# Reviewing a minibinder for a Parabacteroides RelE/ParE toxin

The binder covers a surface formed by two helices and the edge of a β-sheet on a type II toxin-antitoxin system RelE/ParE family toxin from Parabacteroides. Hydrophobic side chains run across this surface, with polar and charged ones around them. All structures and binding outcomes here are calculated, and none comes from an experiment.

Target sequence: MYTVHWEIEALTIMKQIFDWYFVEMGSKAANKFRNGIIKAVNTLEVCPTIGKIEPLLVHRSKCYRSFAEHSNHKIIYFVENDIVHIVYIWDNRQSLSKMNILVK

Starting binder, 74 residues: MNVERNLEYPRRRVREARRRARGDGESVRYYAEVVAEEAAKILILAALYPDDVPDAEELKERMRRVAREIARLA

In silico complex, binder last:
């Protein structure tokens, strides 16, 4: 089982999305989003290779992968030294051209 | 989700940065930056998982202790 490390940007974005759902759609929708991310992270702890290598980030020094179970969002992450580093929560409705700008 | 496991790496980072702090400006600034980042993560995790994060008073006391240490090293 891998250790999970949330980078600050990923946690910040997760909080922003949670708050957006809470304000716009109520606590049930916000909790559904949060629980979906929890489930995805639990999957990555066991099988971090389940996510595909992210083609828009292949030039980076880290091997970025993405994974989504059943949501409008996917987790952007990389694995290093038996740690799953969660770097971003990507909204699949965003333009893919911005991925290299938003994922640092 | 196990919040304690999610804090394991942040705690390691803080310990390593503290060991490297020597009273020179660069190492003290790095230690301060690491602590600030890890504290922010803890606060965000507390907002997202209110039942699973350490007591707010414990967090405050830890931040006071680190602030005093940074001031002493600077």
């Amino acid at each position: 089982m891998y250790t999970v490390h949330w980078e600050i940007e990923a946690l910040t974005i997760m909080k922003q999305i949670f708050d957006w759902y809470f304000v716009e759609m109520g606590s049930k929708a916000a909790n559904k989003f949060r629980n979906g991310i929890i489930k995805a992270v639990n999957t990555l702890e066991v099988c971090p290779t389940i996510g595909k290598i992210e083609p828009l980030l292949v030039h980076r020094s880290k091997c970025y992968r993405s994974f989504a179970e059943h949501s409008n969002h996917k987790i952007i992450y990389f694995v290093e030294n038996d740690i799953v580093h969660i770097v971003y929560i990507w909204d699949n409705r965003q333009s893919l051209s911005k991925m290299n700008i938003l994922v640092k | 989700m196990n919040v304690e496991r999610n804090l394991e790496y942040p705690r390691r980072r803080v310990r390593e940065a503290r060991r490297r702090a020597r009273g020179d400006g660069e190492s003290v600034r790095y230690y301060a930056e690491v602590v600030a980042e890890e504290a922010a993560k803890i606060l965000i995790l507390a907002a997202l998982y209110p039942d699973d994060v350490p007591d707010a008073e414990e967090l405050k006391e830890r931040m006071r202790r680190v602030a005093r240490e940074i001031a002493r090293l600077a």

The binder's first helix lies near the target's sheet, while its second helix and the following loop meet the target's helices. Each step edits the incumbent, the best design so far, and is compared with it.

## The sheet edge and the helical face

Step 1 combines Y9F and Y49F. Binder Tyr9 rests on target His5, Ile83 and His85, and loop residue Tyr49 on target Arg34 and Ile38. Relative to the incumbent, the pair seems to leave predicted complex formation unaffected and is not kept. Both rings retain their partners, and Phe49 adds target Met14, so neither hydroxyl appears essential.

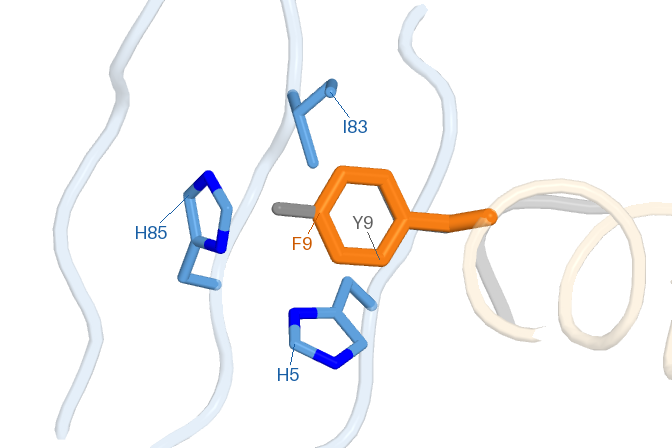
Y9F beside target His5, Ile83 and His85, with the old side chain gray, the new one orange and target residues blue. The close-ups each come from a single predicted structure, whose polar contacts are dashed; some don't hold up in repeat predictions, and the text doesn't count them.

Step 2 makes A40D in the second helix, where the alanine grazes target Ile8. Placed in the incumbent, it leaves modelled binding about where it was. The aspartate also only brushes Ile8, suggesting that this position is peripheral enough to tolerate a charge.

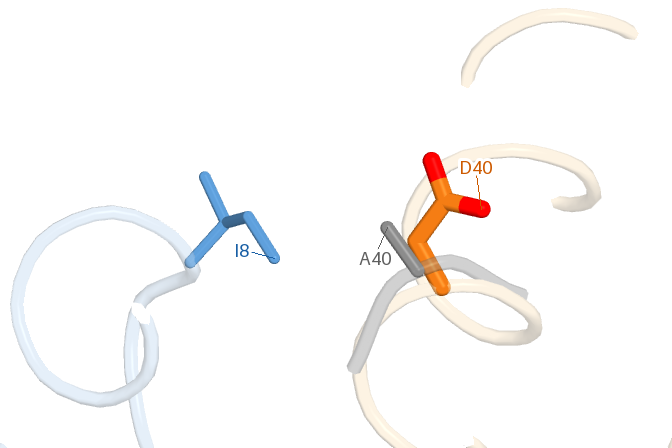
A40D near target Ile8.

Step 3 combines E8D, L48Y and Y49H. Binder Glu8 skims target Thr3, and Tyr49 meets target Arg34 and Ile38. Binder Leu48 sits against target Met14, Lys15 and Phe18, with a backbone hydrogen bond to Arg34. The model says these edits greatly weaken the interface, and it finds no reliable pose. Extra bulk and polarity against a hydrophobic patch may be responsible, though the edits cannot be separated.

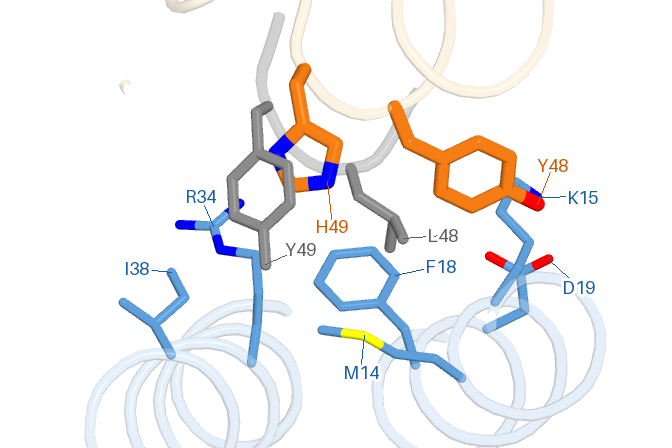
L48Y and Y49H, overlaid on the earlier design's pose, with target Met14, Phe18, Arg34 and Ile38.

Step 4 pairs K41Y with L45H in the second helix. Binder Lys41 hydrogen-bonds to target His5 and the Trp6 backbone while lying along Glu7, Ile8 and Leu11. Binder Leu45 also touches target Leu11. The pair is predicted to disfavor complex formation, and the pose becomes uncertain. Tyrosine may poorly imitate lysine's flexible stem and charged tip, and histidine may be too polar for Leu11.

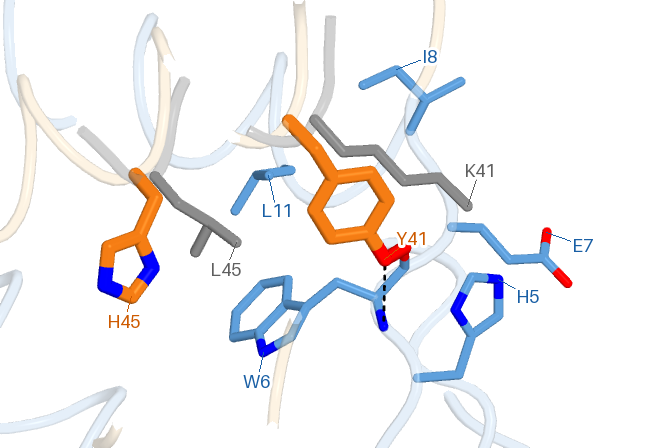
K41Y and L45H near target His5, Trp6, Ile8 and Leu11.

Step 5 makes R12F in the first helix, where the arginine just reaches target Ile83. Computed binding stays roughly where it was. The phenylalanine finds no lasting partner, so its hydrophobic surface probably goes unused.

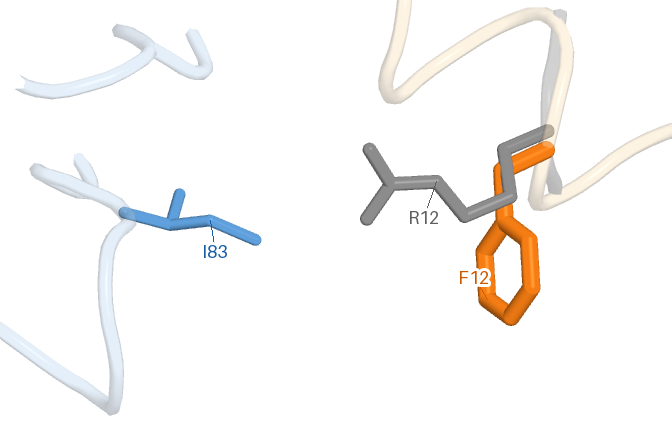
R12F near target Ile83.

Step 6 pairs L45I with L48F, changing the binder leucines that cover target Leu11 and the Met14, Lys15 and Phe18 patch. The model says the interface weakens, with no dependable placement of the binder. Both replacements are hydrophobic, which suggests that shape matters: isoleucine branches closer to the backbone, and phenylalanine is larger and flatter.

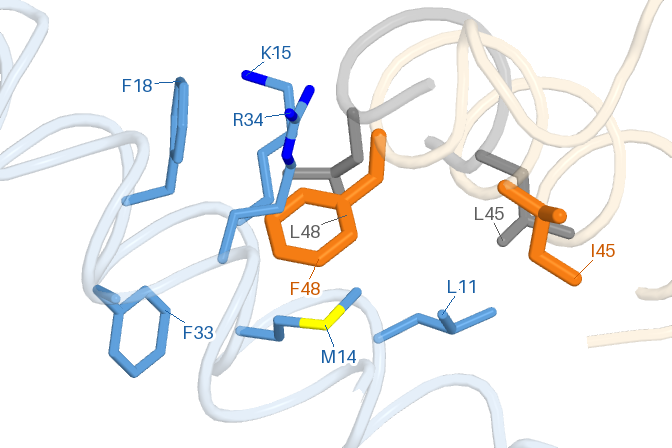
L45I and L48F near target Leu11, Met14, Lys15 and Phe18.

Step 7 combines N6E and K41R. Binder Asn6 hydrogen-bonds to target Trp6, and Lys41 bonds to that residue's backbone and to His5. The edits appear to disfavor the modelled complex, leaving its pose unresolved. Arginine's broad tip may not fit where lysine's does, or the new acid may be poorly accommodated.

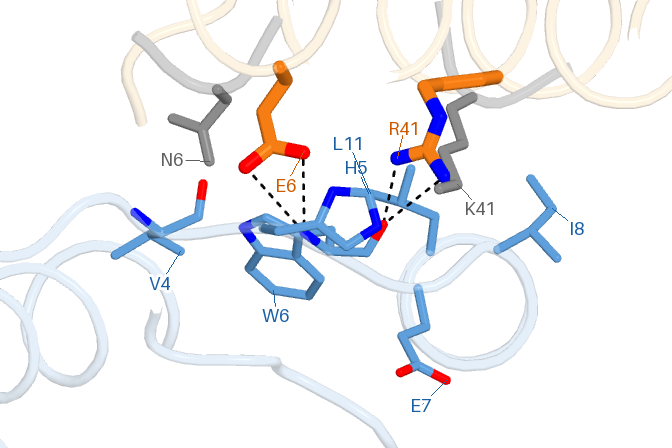
N6E and K41R near target Val4, His5, Trp6 and Glu7.

Step 8 tests Y9F alone, at the binder tyrosine touching target His5, Ile83 and His85. Predicted binding is essentially unchanged, and the starting design remains the incumbent. The ring keeps His5 and Ile83 but loses His85, so that contact and the hydroxyl both look dispensable.

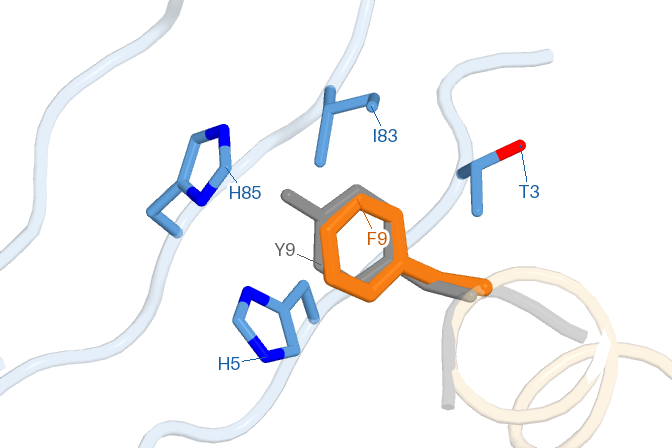
Y9F with target Thr3, His5, Ile83 and His85.

## The loop and the end of the second helix

Step 9 tests Y49F alone, where the tyrosine lies on target Arg34 and Ile38. The model says it strengthens the interface, and this design becomes the incumbent. Phe49 adds target Met14, and binder Glu8 gains a hydrogen bond to target Thr3. A less polar ring plausibly suits this patch, although the contacts do not explain why step 1 shows no gain.

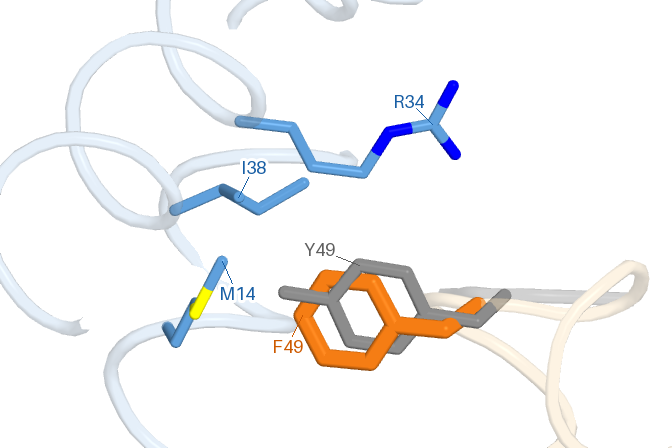
Y49F against target Met14, Arg34 and Ile38.

Step 10 pairs I44H with L48M. Binder Ile44 touches target Leu11, and Leu48 covers target Met14, Lys15 and Phe18. Relative to the incumbent, the pair is expected to disfavor complex formation, and no convincing pose emerges. Either a polar ring beside Leu11 or the loss of leucine's branched shape could loosen the packing.

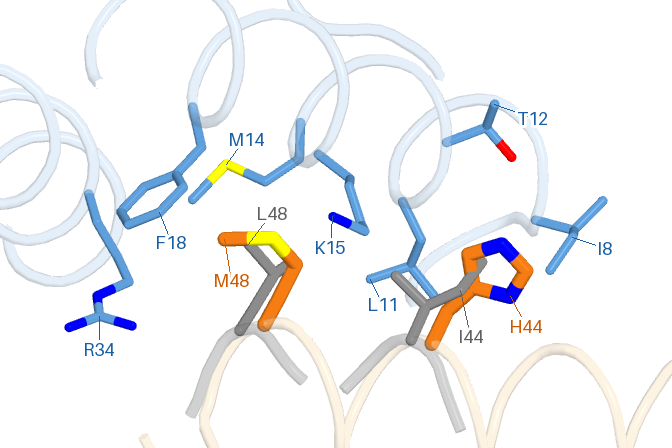
I44H and L48M near target Leu11, Met14, Lys15 and Phe18.

Step 11 combines K41R, I44V and F49L. Binder Lys41 bonds to target His5 and shares Leu11 with binder Ile44, while Phe49 covers target Met14, Arg34 and Ile38. Predicted binding shifts very unfavorably, and the pose is uncertain. Two smaller hydrophobic side chains may leave gaps, and K41R, shared with step 7, is also suspect.

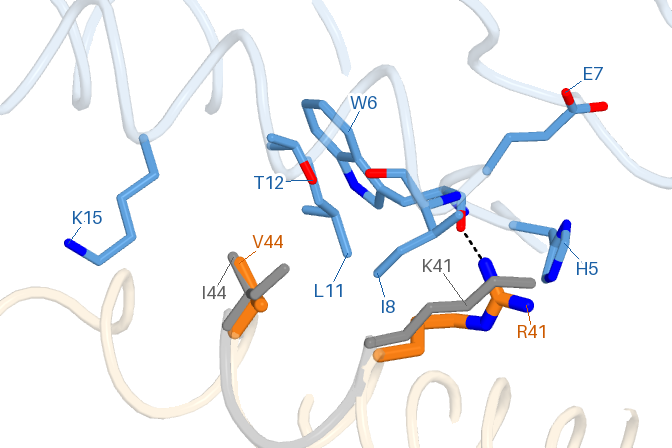
K41R and I44V near target His5, Trp6, Ile8 and Leu11.

Step 12 makes F49A, removing the ring that meets target Met14, Arg34 and Ile38. The model says the interface weakens. Alanine holds no stable contact, and a new salt bridge from binder Arg5 to target Glu45 does not compensate. This single edit supports a real packing role for the ring.

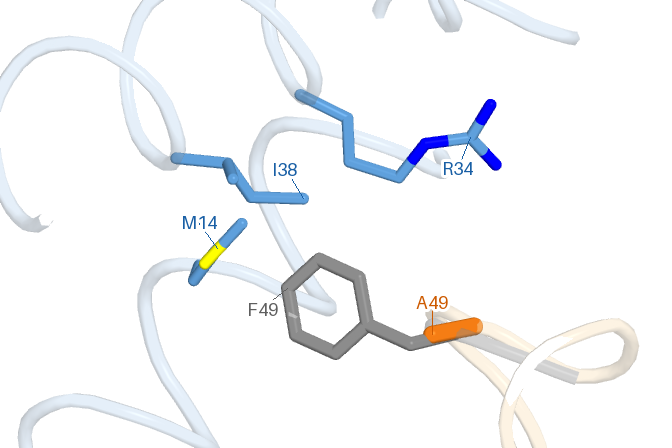
F49A near target Met14, Arg34 and Ile38.

## The first helix and the interface rim

Step 13 pairs N6Q with L73A. Binder Asn6 now only grazes target Val4 and Trp6, and third-helix Leu73 has no sustained target contact. The pair is predicted to strongly favor complex formation, and both edits enter the incumbent. Gln6 lies against Val4 and hydrogen-bonds to Trp6, while binder Tyr9 retains only target His5. Glutamine's longer reach is a plausible cause, but Ala73, still away from the target, could act through the binder's fold.

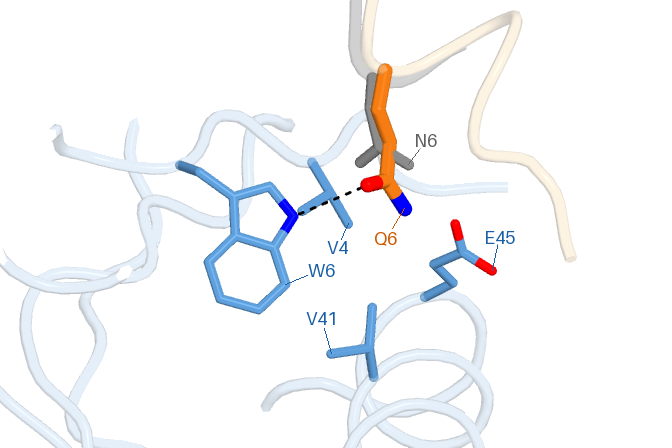
N6Q near target Val4, Trp6, Val41 and Glu45.

Step 14 combines Y9R and A47D. Binder Tyr9 rests on target His5, and second-helix Ala47 brushes target Lys15. Modelled binding shifts sharply for the worse. The new residues make much the same contacts, while binder Gln6 trades its hydrogen bond to target Trp6 for one to the Val4 backbone. These small differences do not explain so large a loss.

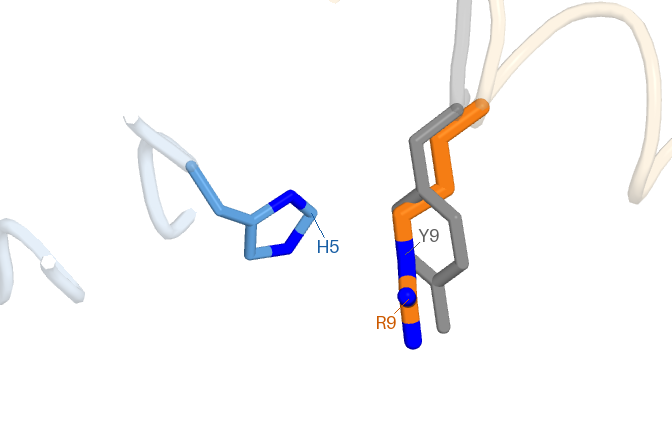
Y9R beside target His5.

Step 15 combines N2S, A40M and A47D, at binder positions that lightly touch target Glu45, Ile8 and Lys15, respectively. The model says the interface becomes much weaker. Ser2 loses contact, yet Met40 settles onto Ile8 and Asp47 forms a salt bridge with Lys15. The contacts offer no clear cause, and show that added interactions need not improve a prediction.

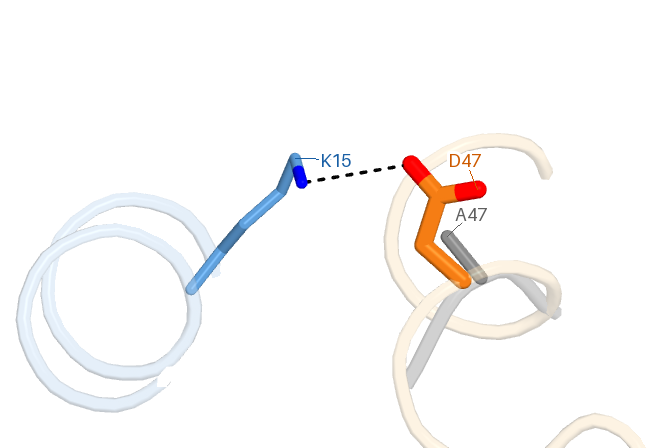
A47D beside target Lys15.

Step 16 makes Y9E, replacing the ring on target His5. The edit is predicted to strongly disfavor complex formation. Glutamate still touches His5 and even hydrogen-bonds to it, while binder Phe49 loses target Met14. The likely cost is stripping water from a carboxylate, which one hydrogen bond may not repay.

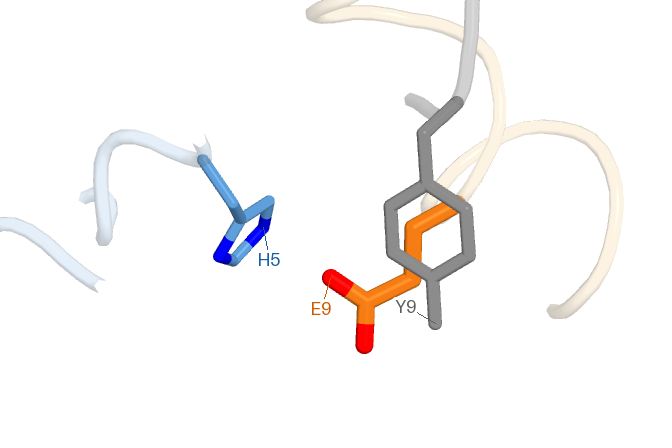
Y9E beside target His5.

Step 17 combines Y9R, again at target His5, with L59E and I70V, third-helix positions without regular target contacts. Expected binding stays about where it was, and the edits are not kept. Arg9 lies on His5, and binder Gln6 swaps its bond to target Trp6 as in step 14. Neither that swap nor Y9R is therefore necessarily costly, although the third-helix edits could mask a penalty.

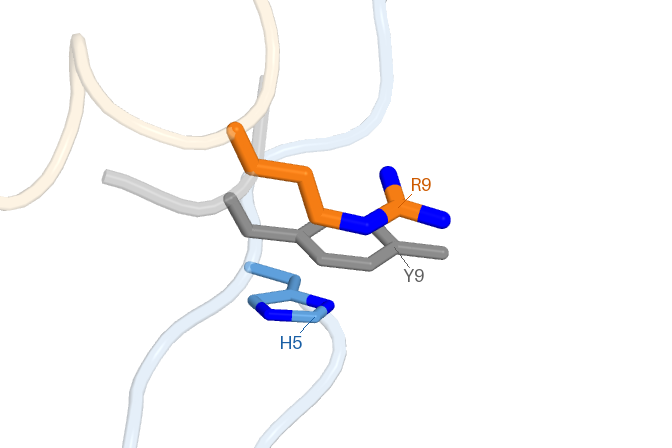
Y9R next to target His5.

Step 18 makes P10M at a first-helix proline that has no persistent target contact. The model says it greatly weakens the interface. Methionine makes no contact either. Binder Gln6 loses its bond to target Trp6, while binder Lys41 gains hydrogen bonds. The effect is probably indirect, with proline shaping the backbone that presents neighboring residues.

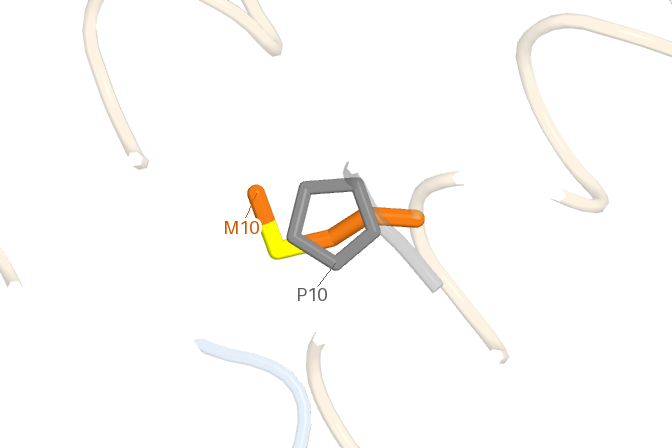
P10M, with no target residue close enough to draw.

Step 19 combines Q6F, R18L and A47D. Binder Gln6 touches target Val4 and bonds to Trp6, first-helix Arg18 is off the interface, and Ala47 skims target Lys15. The trio is predicted to favor complex formation, and all three are carried forward. Phe6 spreads across target Val4, Trp6, Ile38 and Val41, Asp47 leans on Lys15, and Leu18 stays clear of the target. Binder Arg5 gains a hydrogen bond to target Asn42 and a salt bridge with Glu45, while Phe49 loses target Met14. Filling the hydrophobic site around Trp6 is the likeliest benefit, though no edit is isolated.

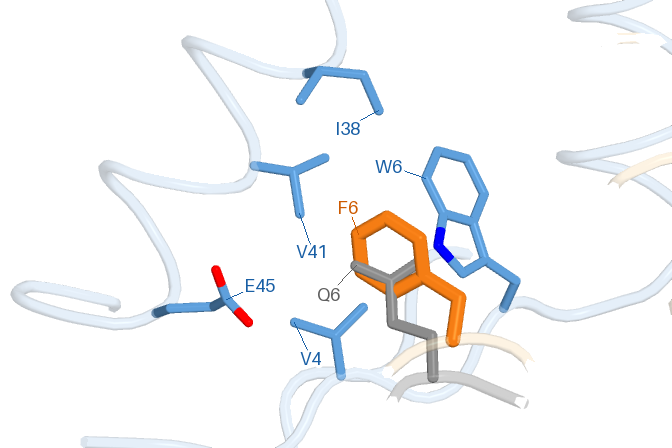
Q6F among target Val4, Trp6, Ile38, Val41 and Glu45.

## What this surface asks of a binder

The step 19 design is the best overall. It differs from the start by N6F, R18L, A47D, Y49F and L73A, and its predicted binding is far better, with a confidently modelled interface.

Final binder: MNVERFLEYPRRRVREALRRARGDGESVRYYAEVVAEEAAKILILADLFPDDVPDAEELKERMRRVAREIARAA

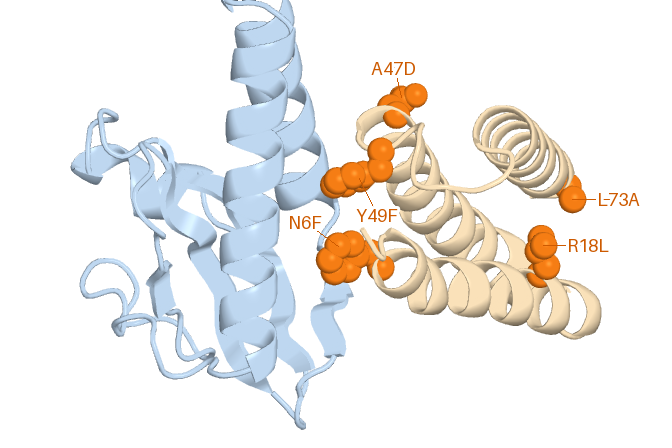
The final complex, with the target pale blue, the binder pale orange and side chains that differ from the start as orange spheres.

The predictions favor two aromatic anchors on the binder: phenylalanine at 49 against target Arg34 and Ile38, and, with less direct support, phenylalanine at 6 against target Val4, Trp6, Ile38 and Val41. They also favor retaining binder Lys41 at the target's Trp6 backbone, Ile44 and Leu45 on target Leu11, and Leu48 on target Met14 and Phe18. Every variant touching those four positions loses its reliable pose, even with conservative replacements, although each carries several edits.

At the rim, binder position 9 accepts tyrosine or phenylalanine against target His5, and arginine in one setting. Binder Arg5 complements target Asn42 and Glu45. Asp47 beside target Lys15 appears in both better and much worse designs, so its value is unsettled. The predictions argue against glutamate at binder position 9, shrinking position 49 to alanine, and replacing Pro10 with methionine, even though that proline lies off the final interface.